Side-chain swaps in an antibody against a DUF721 protein

The target, a DUF721 domain-containing protein from Candidatus Kuenenbacteria: MFFTPINSILNKKFRDSPLAERITASLVCEEFDKIMFAVFGEKIVHKAQAMYLNNSVLTIASLSPIISQEIKLHELELIDKVNRKFQGEIVKRLRLLI

The starting antibody Fv: VH: QVQLQQSAAELARPGASVKMSCKASGYTRTIYLMHWVKQRPGQGLEWIGYILFGFGYTEYNQNFKDKTTLTADKSSSTAYMQLNSLTSEDSAVYYCARGGFLDVDIYWGQGTLVTVSA VL: DIVLTQSPASLAVSLGQRATISCRASESVDDDGESFMNWFQQTPGQPPKLLIYGASNLQSGVPARFSGSGSGTDFSLNIHPMEEDDTAMYFCQQSSSKTETFGGGTKLEIK

Predicted complex (target, then binder):
Amino acid sequence: MFFTPINSILNKKFRDSPLAERITASLVCEEFDKIMFAVFGEKIVHKAQAMYLNNSVLTIASLSPIISQEIKLHELELIDKVNRKFQGEIVKRLRLLI
Amino acid sequence: QVQLQQSAAELARPGASVKMSCKASGYTRTIYLMHWVKQRPGQGLEWIGYILFGFGYTEYNQNFKDKTTLTADKSSSTAYMQLNSLTSEDSAVYYCARGGFLDVDIYWGQGTLVTVSA
Amino acid sequence: DIVLTQSPASLAVSLGQRATISCRASESVDDDGESFMNWFQQTPGQPPKLLIYGASNLQSGVPARFSGSGSGTDFSLNIHPMEEDDTAMYFCQQSSSKTETFGGGTKLEIK
């Protein structure tokens, strides 16, 4: 993982800006959707989506109880994958909306 | 694979304005910086500014702040740059370049040639 | 704005030898142990291509004969061994502030 650290870009481009938190939350949601696709494949497409991040809780909208159970079964793996991408504990738990 | 397709070359008279486009395709992320860079023939690269897709925030090189306007259309994944009050000094190739937050890759458009002639 | 001064402006190097291009910044481009200095290659009629990011990290797909070094205000790009395909313009670029700056460029050619 030799990507540019997210905190460095935010610190350089958006330091002291109220946008930094909003940018971070949006990036986490977008990355989490990619991670869900990588883990679950085509069956997740259009059936679940990360909606927002608030106080380290990532809220996921899900259209199906079956998909919700799959996400819960992999919760720790999904959180670990997204947190490694952001090099920190950006997400502490998932919240599923059915 | 990411591609940035820029609009066709422009021929303009002094005092006119031109608006060029840069369309991103093959990229699944919706939040990124789109940079614009000027290069006069046989000369170096000048950074003009960037626009943050998703949020509409812009940052400009002070030398271009009164010359340029950066905009974006999120639904079409297209960034725009308008150059105003053209002079012969504005004759150059203009590149768009995409920089991301999580990616180290920088993708460049093919360039749009602007020629300002009396 | 951070001013980047490249030297030399032009350089001719024999095949198989080492080419060294310097970039000096008017103020430090470091933050938290990272240098926000990149190197680009540009051949005529083409857009720039990223070679080195973060002073010393080789971009994917770039040959290992390219390397970068330096920190703070003084940076170098090294090409060893020099090959015919390396004839191009080379630019340093900093991203350590809200604004971006390019060096003036170095023309590299075969002696």
């Amino acid at each position: 993982m030799f990507f540019t650290p997210i905190n460095s870009i935010l610190n350089k481009k958006f330091r002291d800006s109220p946008l930094a938190e909003r940018i971070t939350a949006s990036l986490v949601c977008e990355e989490f959707d990619k991670i869900m696709f990588a883990v679950f494949g085509e069956k997740i497409v259009h059936k679940a989506q990360a909606m927002y991040l608030n106080n380290s809780v990532l809220t996921i909208a899900s259209l199906s109880p079956i998909i919700s159970q799959e996400i819960k079964l992999h919760e720790l793996e999904l959180i670990d994958k997204v947190n490694r991408k952001f090099q920190g504990e950006i997400v502490k738990r998932l919240r599923l909306l059915i | 694979q990411v591609q940035l397709q820029q609009s066709a070359a422009e021929l303009a008279r002094p005092g006119a304005s031109v608006k060029m486009s840069c369309k991103a395709s093959g990229y699944t992320r919706t939040i990124y910086l789109m940079h614009w860079v000027k290069q006069r023939p046989g000369q170096g690269l000048e950074w003009i500014g960037y626009i943050l897709f998703g949020f509409g925030y812009t940052e400009y090189n002070q030398n271009f702040k009164d010359k340029t306007t950066l905009t974006a259309d999120k639904s079409s994944s297209t960034a725009y740059m308008q150059l105003n009050s053209l002079t012969s000094e504005d004759s150059a190739v203009y590149y768009c370049a995409r920089g991301g937050f999580l990616d180290v890759d920088i993708y460049w458009g093919q360039g749009t040639l602007v020629t300002v002639s009396a | 704005d951070i001013v980047l001064t490249q030297s030399p402006a032009s350089l001719a190097v024999s095949l198989g030898q080492r080419a060294t291009i310097s970039c000096r910044a008017s103020e430090s481009v470091d933050d938290d142990g990272e240098s926000f200095m990149n190197w680009f290659q540009q051949t005529p009629g083409q857009p720039p291509k990223l070679l080195i990011y973060g002073a010393s990290n080789l971009q994917s797909g770039v040959p290992a004969r390219f390397s970068g070094s330096g920190s703070g205000t003084d940076f170098s790009l090294n090409i060893h061994p020099m090959e015919e395909d390396d004839t191009a313009m080379y630019f340093c670029q900093q991203s350590s502030s809200k604004t971006e700056t390019f060096g003036g460029g170095t023309k590299l050619e075969i002696k």

The site was mostly helical, with a hydrophobic patch (Ile6, Phe14, Leu19, Ile23, Leu27) and polar residues around Lys12 and Glu30. Binder residues below are marked heavy or light, and unmarked ones belong to the target; numbering is sequential along each chain. All structures and outcomes came from computation, with none measured by experiment. Each step altered the working design, the best obtained up to that point.

1. Heavy L52I was predicted to perform on par with the working design. In CDR-H2, heavy Leu52 had rested against Phe14 and Ile23, which isoleucine only grazed in a shifted pose. The thinner packing seemed tolerable, but the swap was not kept.

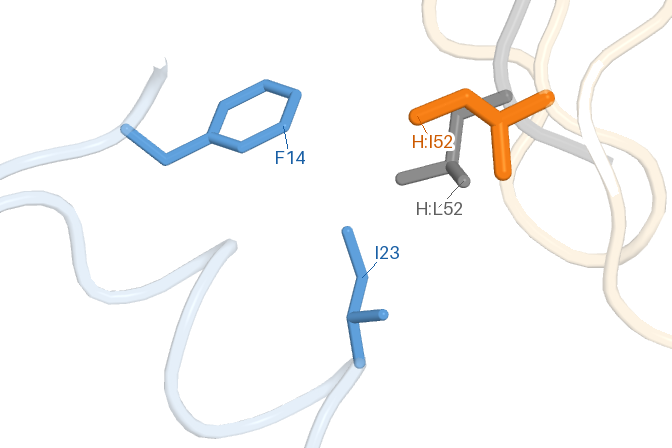
Heavy L52I beside Phe14 and Ile23, with the old side chain gray, the new one orange and target residues blue. Only one of the repeated predictions is pictured each time, with dashes for its possible hydrogen bonds; the description keeps to bonds found in a majority of the models.

2. For heavy R29L + heavy I31Q + light S95L, the predicted standing was far below the working design. Heavy Arg29 had formed a salt bridge with Glu31, heavy Ile31 had packed against Ser26 and Leu27, and light Ser95 had hydrogen-bonded to Lys13. The variant could not be placed reliably, so the cause remained unknown.

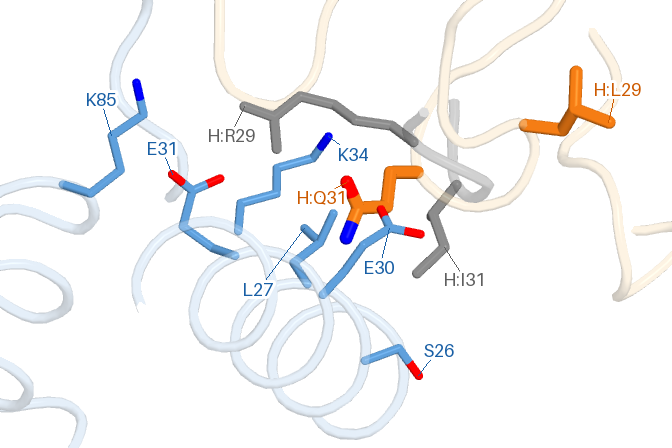
Heavy I31Q and R29L laid onto the earlier design's pose, near Ser26, Leu27, Glu30, Glu31 and Lys34.

3. With heavy I31T, the modelled hold on the target stayed about the same. This CDR-H1 threonine preserved the packing on Leu27 and added a hydrogen bond to Ser26. The pose moved, however, and bonds to Lys34 and Lys13 disappeared elsewhere, perhaps cancelling the benefit. The swap was set aside.

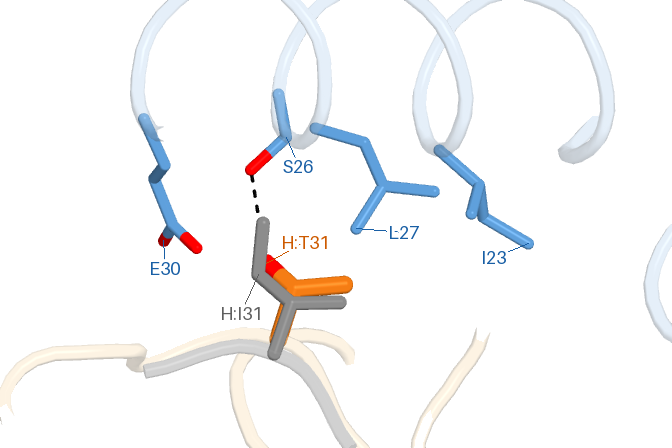
Heavy I31T with Ile23, Ser26, Leu27 and Glu30.

4. The binder with light Y53A was expected to bind about as avidly as the working design. This framework tyrosine had only brushed Phe2, and alanine made no lasting contact. The ring apparently contributed little, and the working design stood.

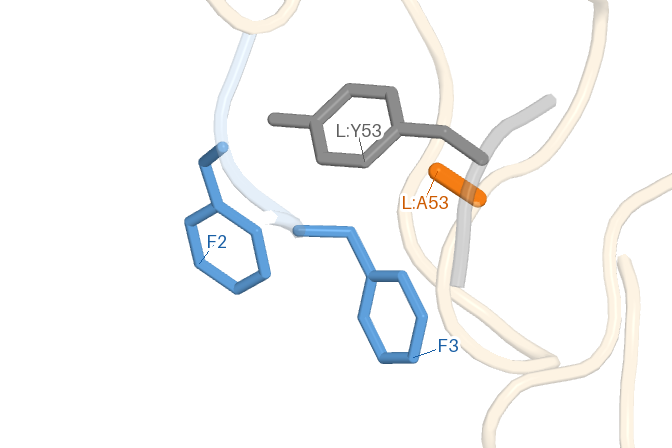
Light Y53A near Phe2 and Phe3.

5. Heavy L52E + heavy F55T + heavy F101Y was expected to lower affinity. All three original side chains had touched Ile23, and heavy Phe101 in CDR-H3 also reached Ile6, Ile9, Phe14 and Leu27. Adding polarity against a hydrophobic patch was plausibly costly, but no trustworthy pose emerged and no single swap could be blamed.

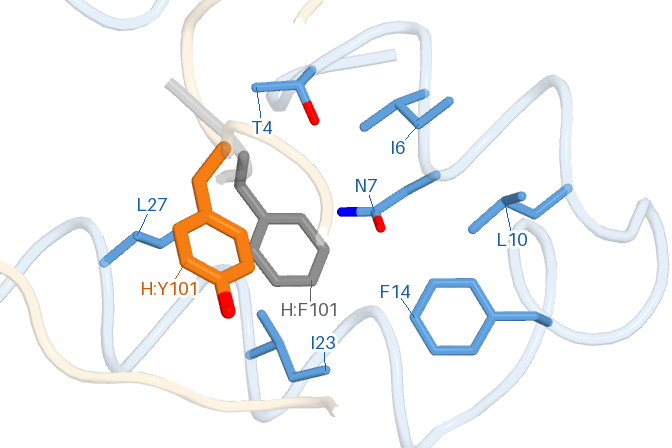
Heavy F101Y among Ile6, Leu10, Phe14, Ile23 and Leu27.

6. In a word, the prediction for heavy Y57D + heavy V104T + light F36Y was neutral. Heavy Asp57 kept Leu19 but lost Phe14, heavy Thr104 gave up Phe3 and Thr4, and light Tyr36 kept Lys12 but lost Ser8. New packing of heavy Leu33 on Phe14 may have compensated. None of the swaps was retained.

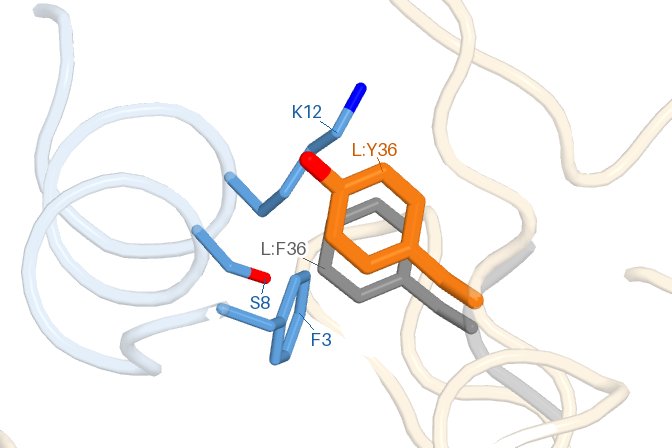
Light F36Y with Phe3, Ser8 and Lys12.

7. Light E34S performed level with the working design in the prediction. The CDR-L1 glutamate had skimmed Pro5 and Ser8, while the shorter serine made no steady contact. Little seemed to depend on this peripheral position, and the design stayed unchanged.

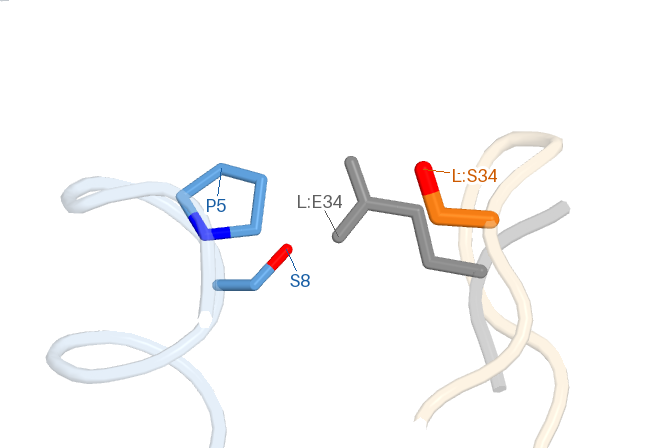
Light E34S near Pro5 and Ser8.

8. For heavy R29S, the predicted standing was above the working design, and the swap was carried forward. The CDR-H1 arginine had packed on Glu30 and Lys34 and paired with Glu31, but lay near the like-charged Lys85. Serine instead hydrogen-bonded to Glu30. Elsewhere, heavy Leu33 gained Phe14, heavy Phe101 gained Leu10, and light Ser95 added a backbone bond to Lys13. Relief of repulsion was probably not the whole explanation, since steps 3, 6 and 7 also lost the Lys85 encounter without benefit.

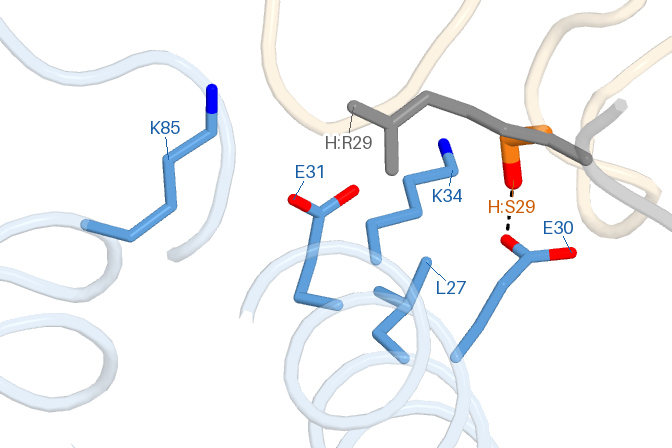
Heavy R29S with Glu30, Glu31, Lys34 and Lys85.

9. With heavy D103T, the computed grip was essentially unchanged. Neither residue at this CDR-H3 position engaged the target consistently. The salt bridge from light Asp31 to Arg15 and the new backbone bond to Lys13 vanished at no evident cost. The aspartate was kept.

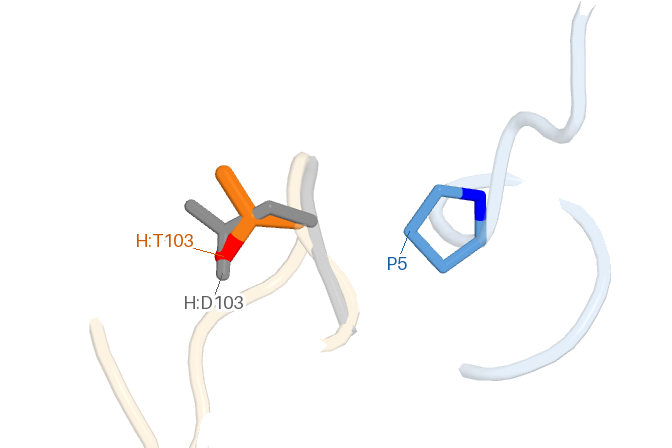
Heavy D103T near Pro5.

10. The binder with heavy F55I was expected to bind less avidly than the working design. The CDR-H2 phenylalanine had covered Arg22 and Ile23; isoleucine met Leu19 and Arg22 in a shifted pose. Despite added packing elsewhere, this single swap suggested that hydrophobicity alone was insufficient here, and that the broad ring fitted better.

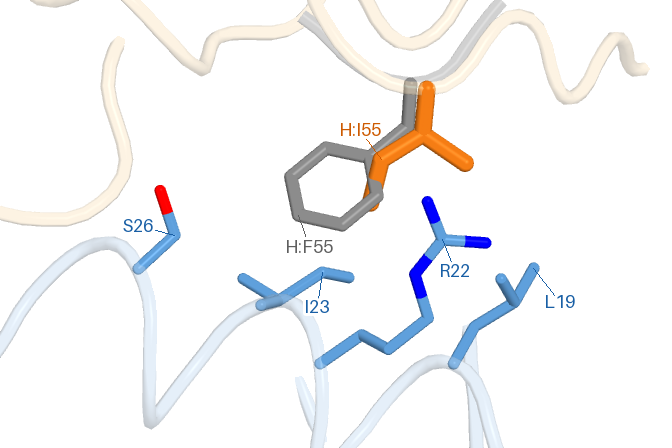
Heavy F55I with Leu19, Arg22, Ile23 and Ser26.

11. Light E34I + light F36E + light Q59L was expected to reduce affinity. Light Ile34 lost a hydrogen bond that the glutamate now made to Ser8, and light position 59 remained out of contact. Light Glu36 replaced ring packing with a hydrogen bond to Ser8 and a salt bridge to Lys12, while the pose moved and links to Arg15 and Lys13 broke. The new polar contacts apparently did not repay those losses.

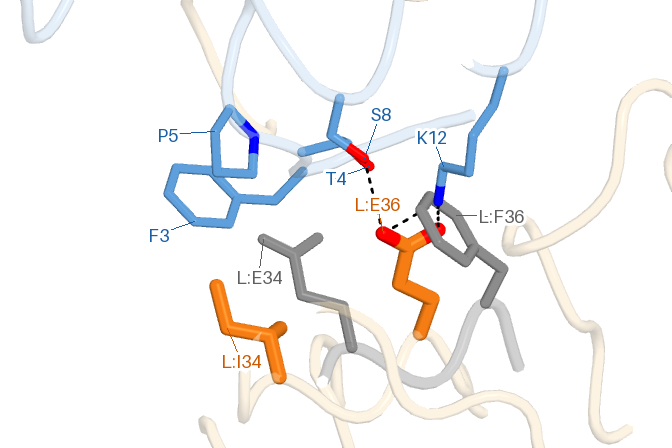
Light F36E and E34I near Thr4, Pro5, Ser8 and Lys12.

12. Summed up in a word, heavy L33K + heavy Y50F + light F36Y was predicted to be worse. Heavy Lys33 left Phe14 to hydrogen-bond with Thr4 and the Met1 backbone, although heavy Phe50 packed more closely on Phe14. Light Tyr36 moved from Ser8 and Lys12 to Met1 as the pose changed. Because light F36Y had been tolerated in step 6, the charge introduced beside Phe14 was a plausible but unproven cause.

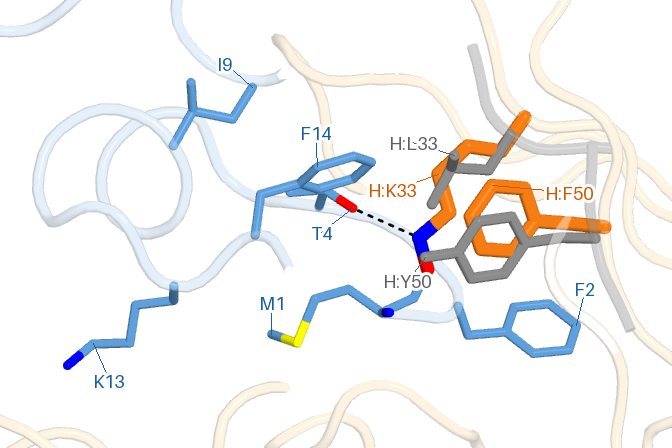
Heavy L33K and Y50F with Met1, Thr4, Lys13 and Phe14.

13. Heavy I31T + heavy G54K + heavy G99T was predicted to perform far better than the working design, and all three swaps were carried forward. Heavy Thr31 kept its packing on Ser26 and Leu27 while hydrogen-bonding to Ser26 and Glu30. Heavy Lys54 packed and bonded against Ser26, where glycine had offered nothing. Heavy Thr99 made no stable contact, though replacing glycine can stiffen a loop, and heavy Leu102 gained Leu27. Since heavy I31T alone had been neutral in step 3, the gain probably depended on its companions or on heavy Ser29.

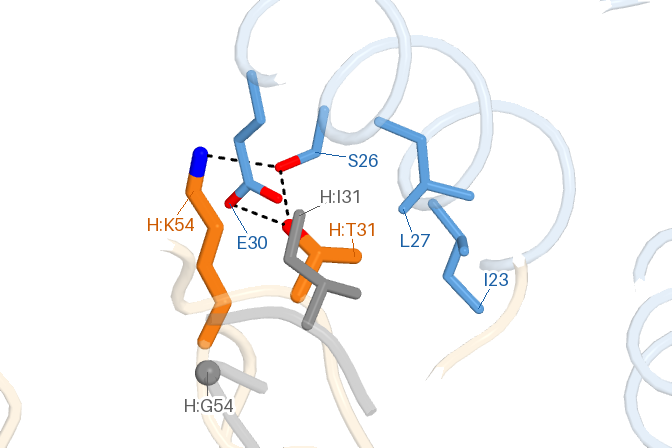
Heavy I31T and G54K with Ile23, Ser26, Leu27 and Glu30.

14. For heavy S29Y + light E34V + light E100D, the predicted standing matched the working design. Heavy Tyr29 traded the hydrogen bond to Glu30 for one to Glu31 and lay against Glu30 and Lys34, so small size did not appear essential there. Light Val34 lost the bond to Ser8, while light Asp100 preserved the salt bridge with Lys13. The set was not adopted.

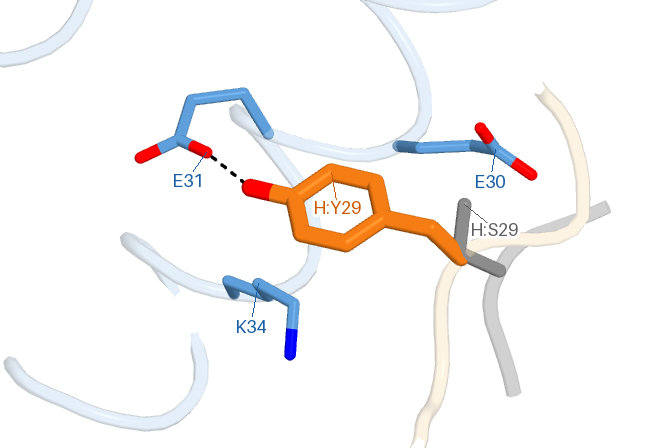
Heavy S29Y with Glu30, Glu31 and Lys34.

15. With heavy Y27W + heavy L52S + light S97G, the modelled hold loosened greatly. Heavy Trp27 lost the tyrosine's hydrogen bond to Lys34, heavy Ser52 no longer reached Ile23, and light Gly97 lacked the backbone bond to Lys13. The binder shifted, gaining bonds to Asn7 and Ile9 but losing two to Glu30. Weakening three parts of the interface together probably explained the drop.

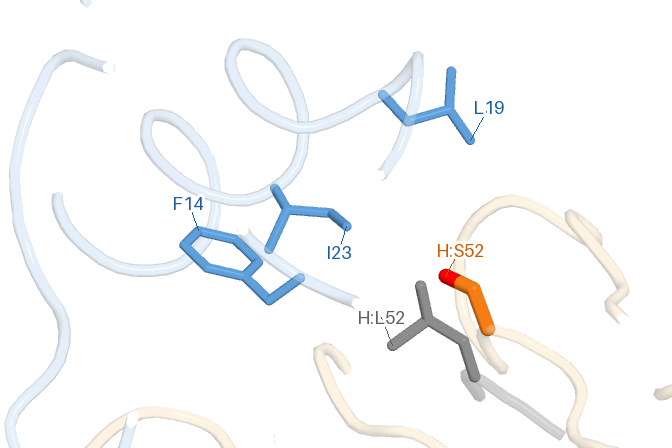
Heavy L52S with Phe14, Leu19 and Ile23.

16. The binder with light Y53K + light S95Y + light T99H was expected to bind far less avidly than the working design. Light Lys53 just reached Met1, and light His99 lost a faint contact with Lys13. Light Tyr95 in CDR-L3 grazed Phe2, Ser8 and Lys12, where serine had lightly met Lys12 and Lys13. The pose changed and packing on Ile6 and Ile9 was lost elsewhere. The added bulk may have displaced the binder, but the swaps were not separated.

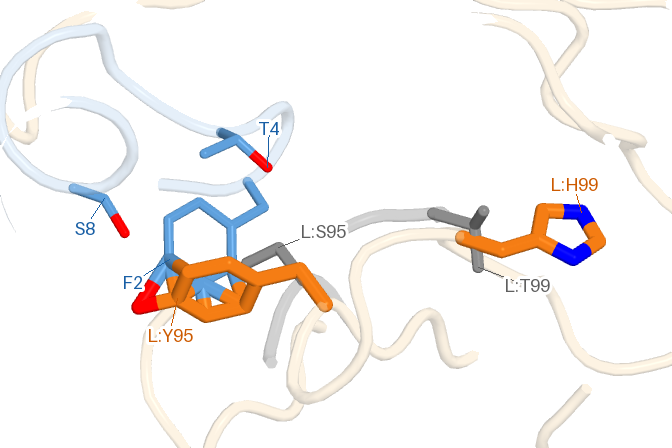
Light S95Y and T99H near Phe2, Thr4 and Ser8, with the old binder laid onto the new pose.

The best design came from step 13 and carried heavy R29S + I31T + G54K + G99T. It was predicted to bind far better than the start, with a confidently modelled interface.

Its sequence: VH: QVQLQQSAAELARPGASVKMSCKASGYTSTTYLMHWVKQRPGQGLEWIGYILFKFGYTEYNQNFKDKTTLTADKSSSTAYMQLNSLTSEDSAVYYCARTGFLDVDIYWGQGTLVTVSA VL: DIVLTQSPASLAVSLGQRATISCRASESVDDDGESFMNWFQQTPGQPPKLLIYGASNLQSGVPARFSGSGSGTDFSLNIHPMEEDDTAMYFCQQSSSKTETFGGGTKLEIK

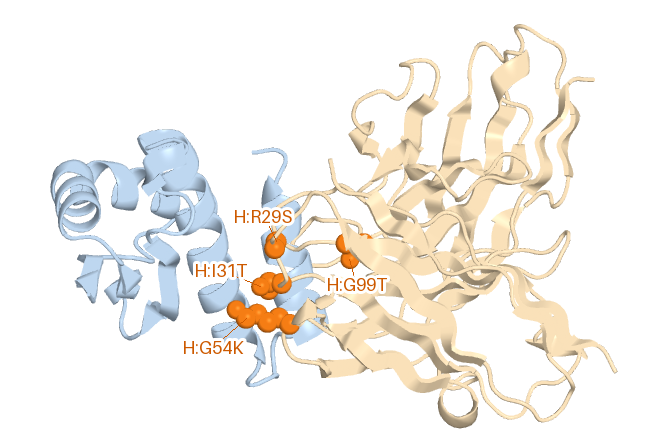
The final complex, with the target pale blue, the binder pale orange and the side chains that differ from the start as orange spheres.

The predictions favored hydrophobic cover for the target's central patch: heavy Phe101 on Leu10, Phe14, Ile23 and Leu27, heavy Leu102 on Ile6, Leu27 and Phe86, and heavy Leu33 and Leu52 on Phe14 and Ile23 respectively. At heavy position 55, an aromatic ring over Arg22 and Ile23 was preferred to isoleucine.

Around Ser26, Glu30 and Lys34, they favored hydrogen-bonding side chains: heavy Tyr27, Ser29, Thr30, Thr31 and Lys54, the last two introduced together with heavy Thr99. On the other flank, light Asp31 paired with Lys12 and Arg15, and an acid at light position 100 met Lys13. Light Phe36 packed on Ser8, Ile9 and Lys12, and light Ser97 made a backbone bond to Lys13.

The predictions argued against arginine at heavy position 29. More tentatively, since the evidence came from combined swaps, they disfavored polar or charged residues at heavy positions 33, 52 and 101, an acid at light position 36, and bulk at light position 95.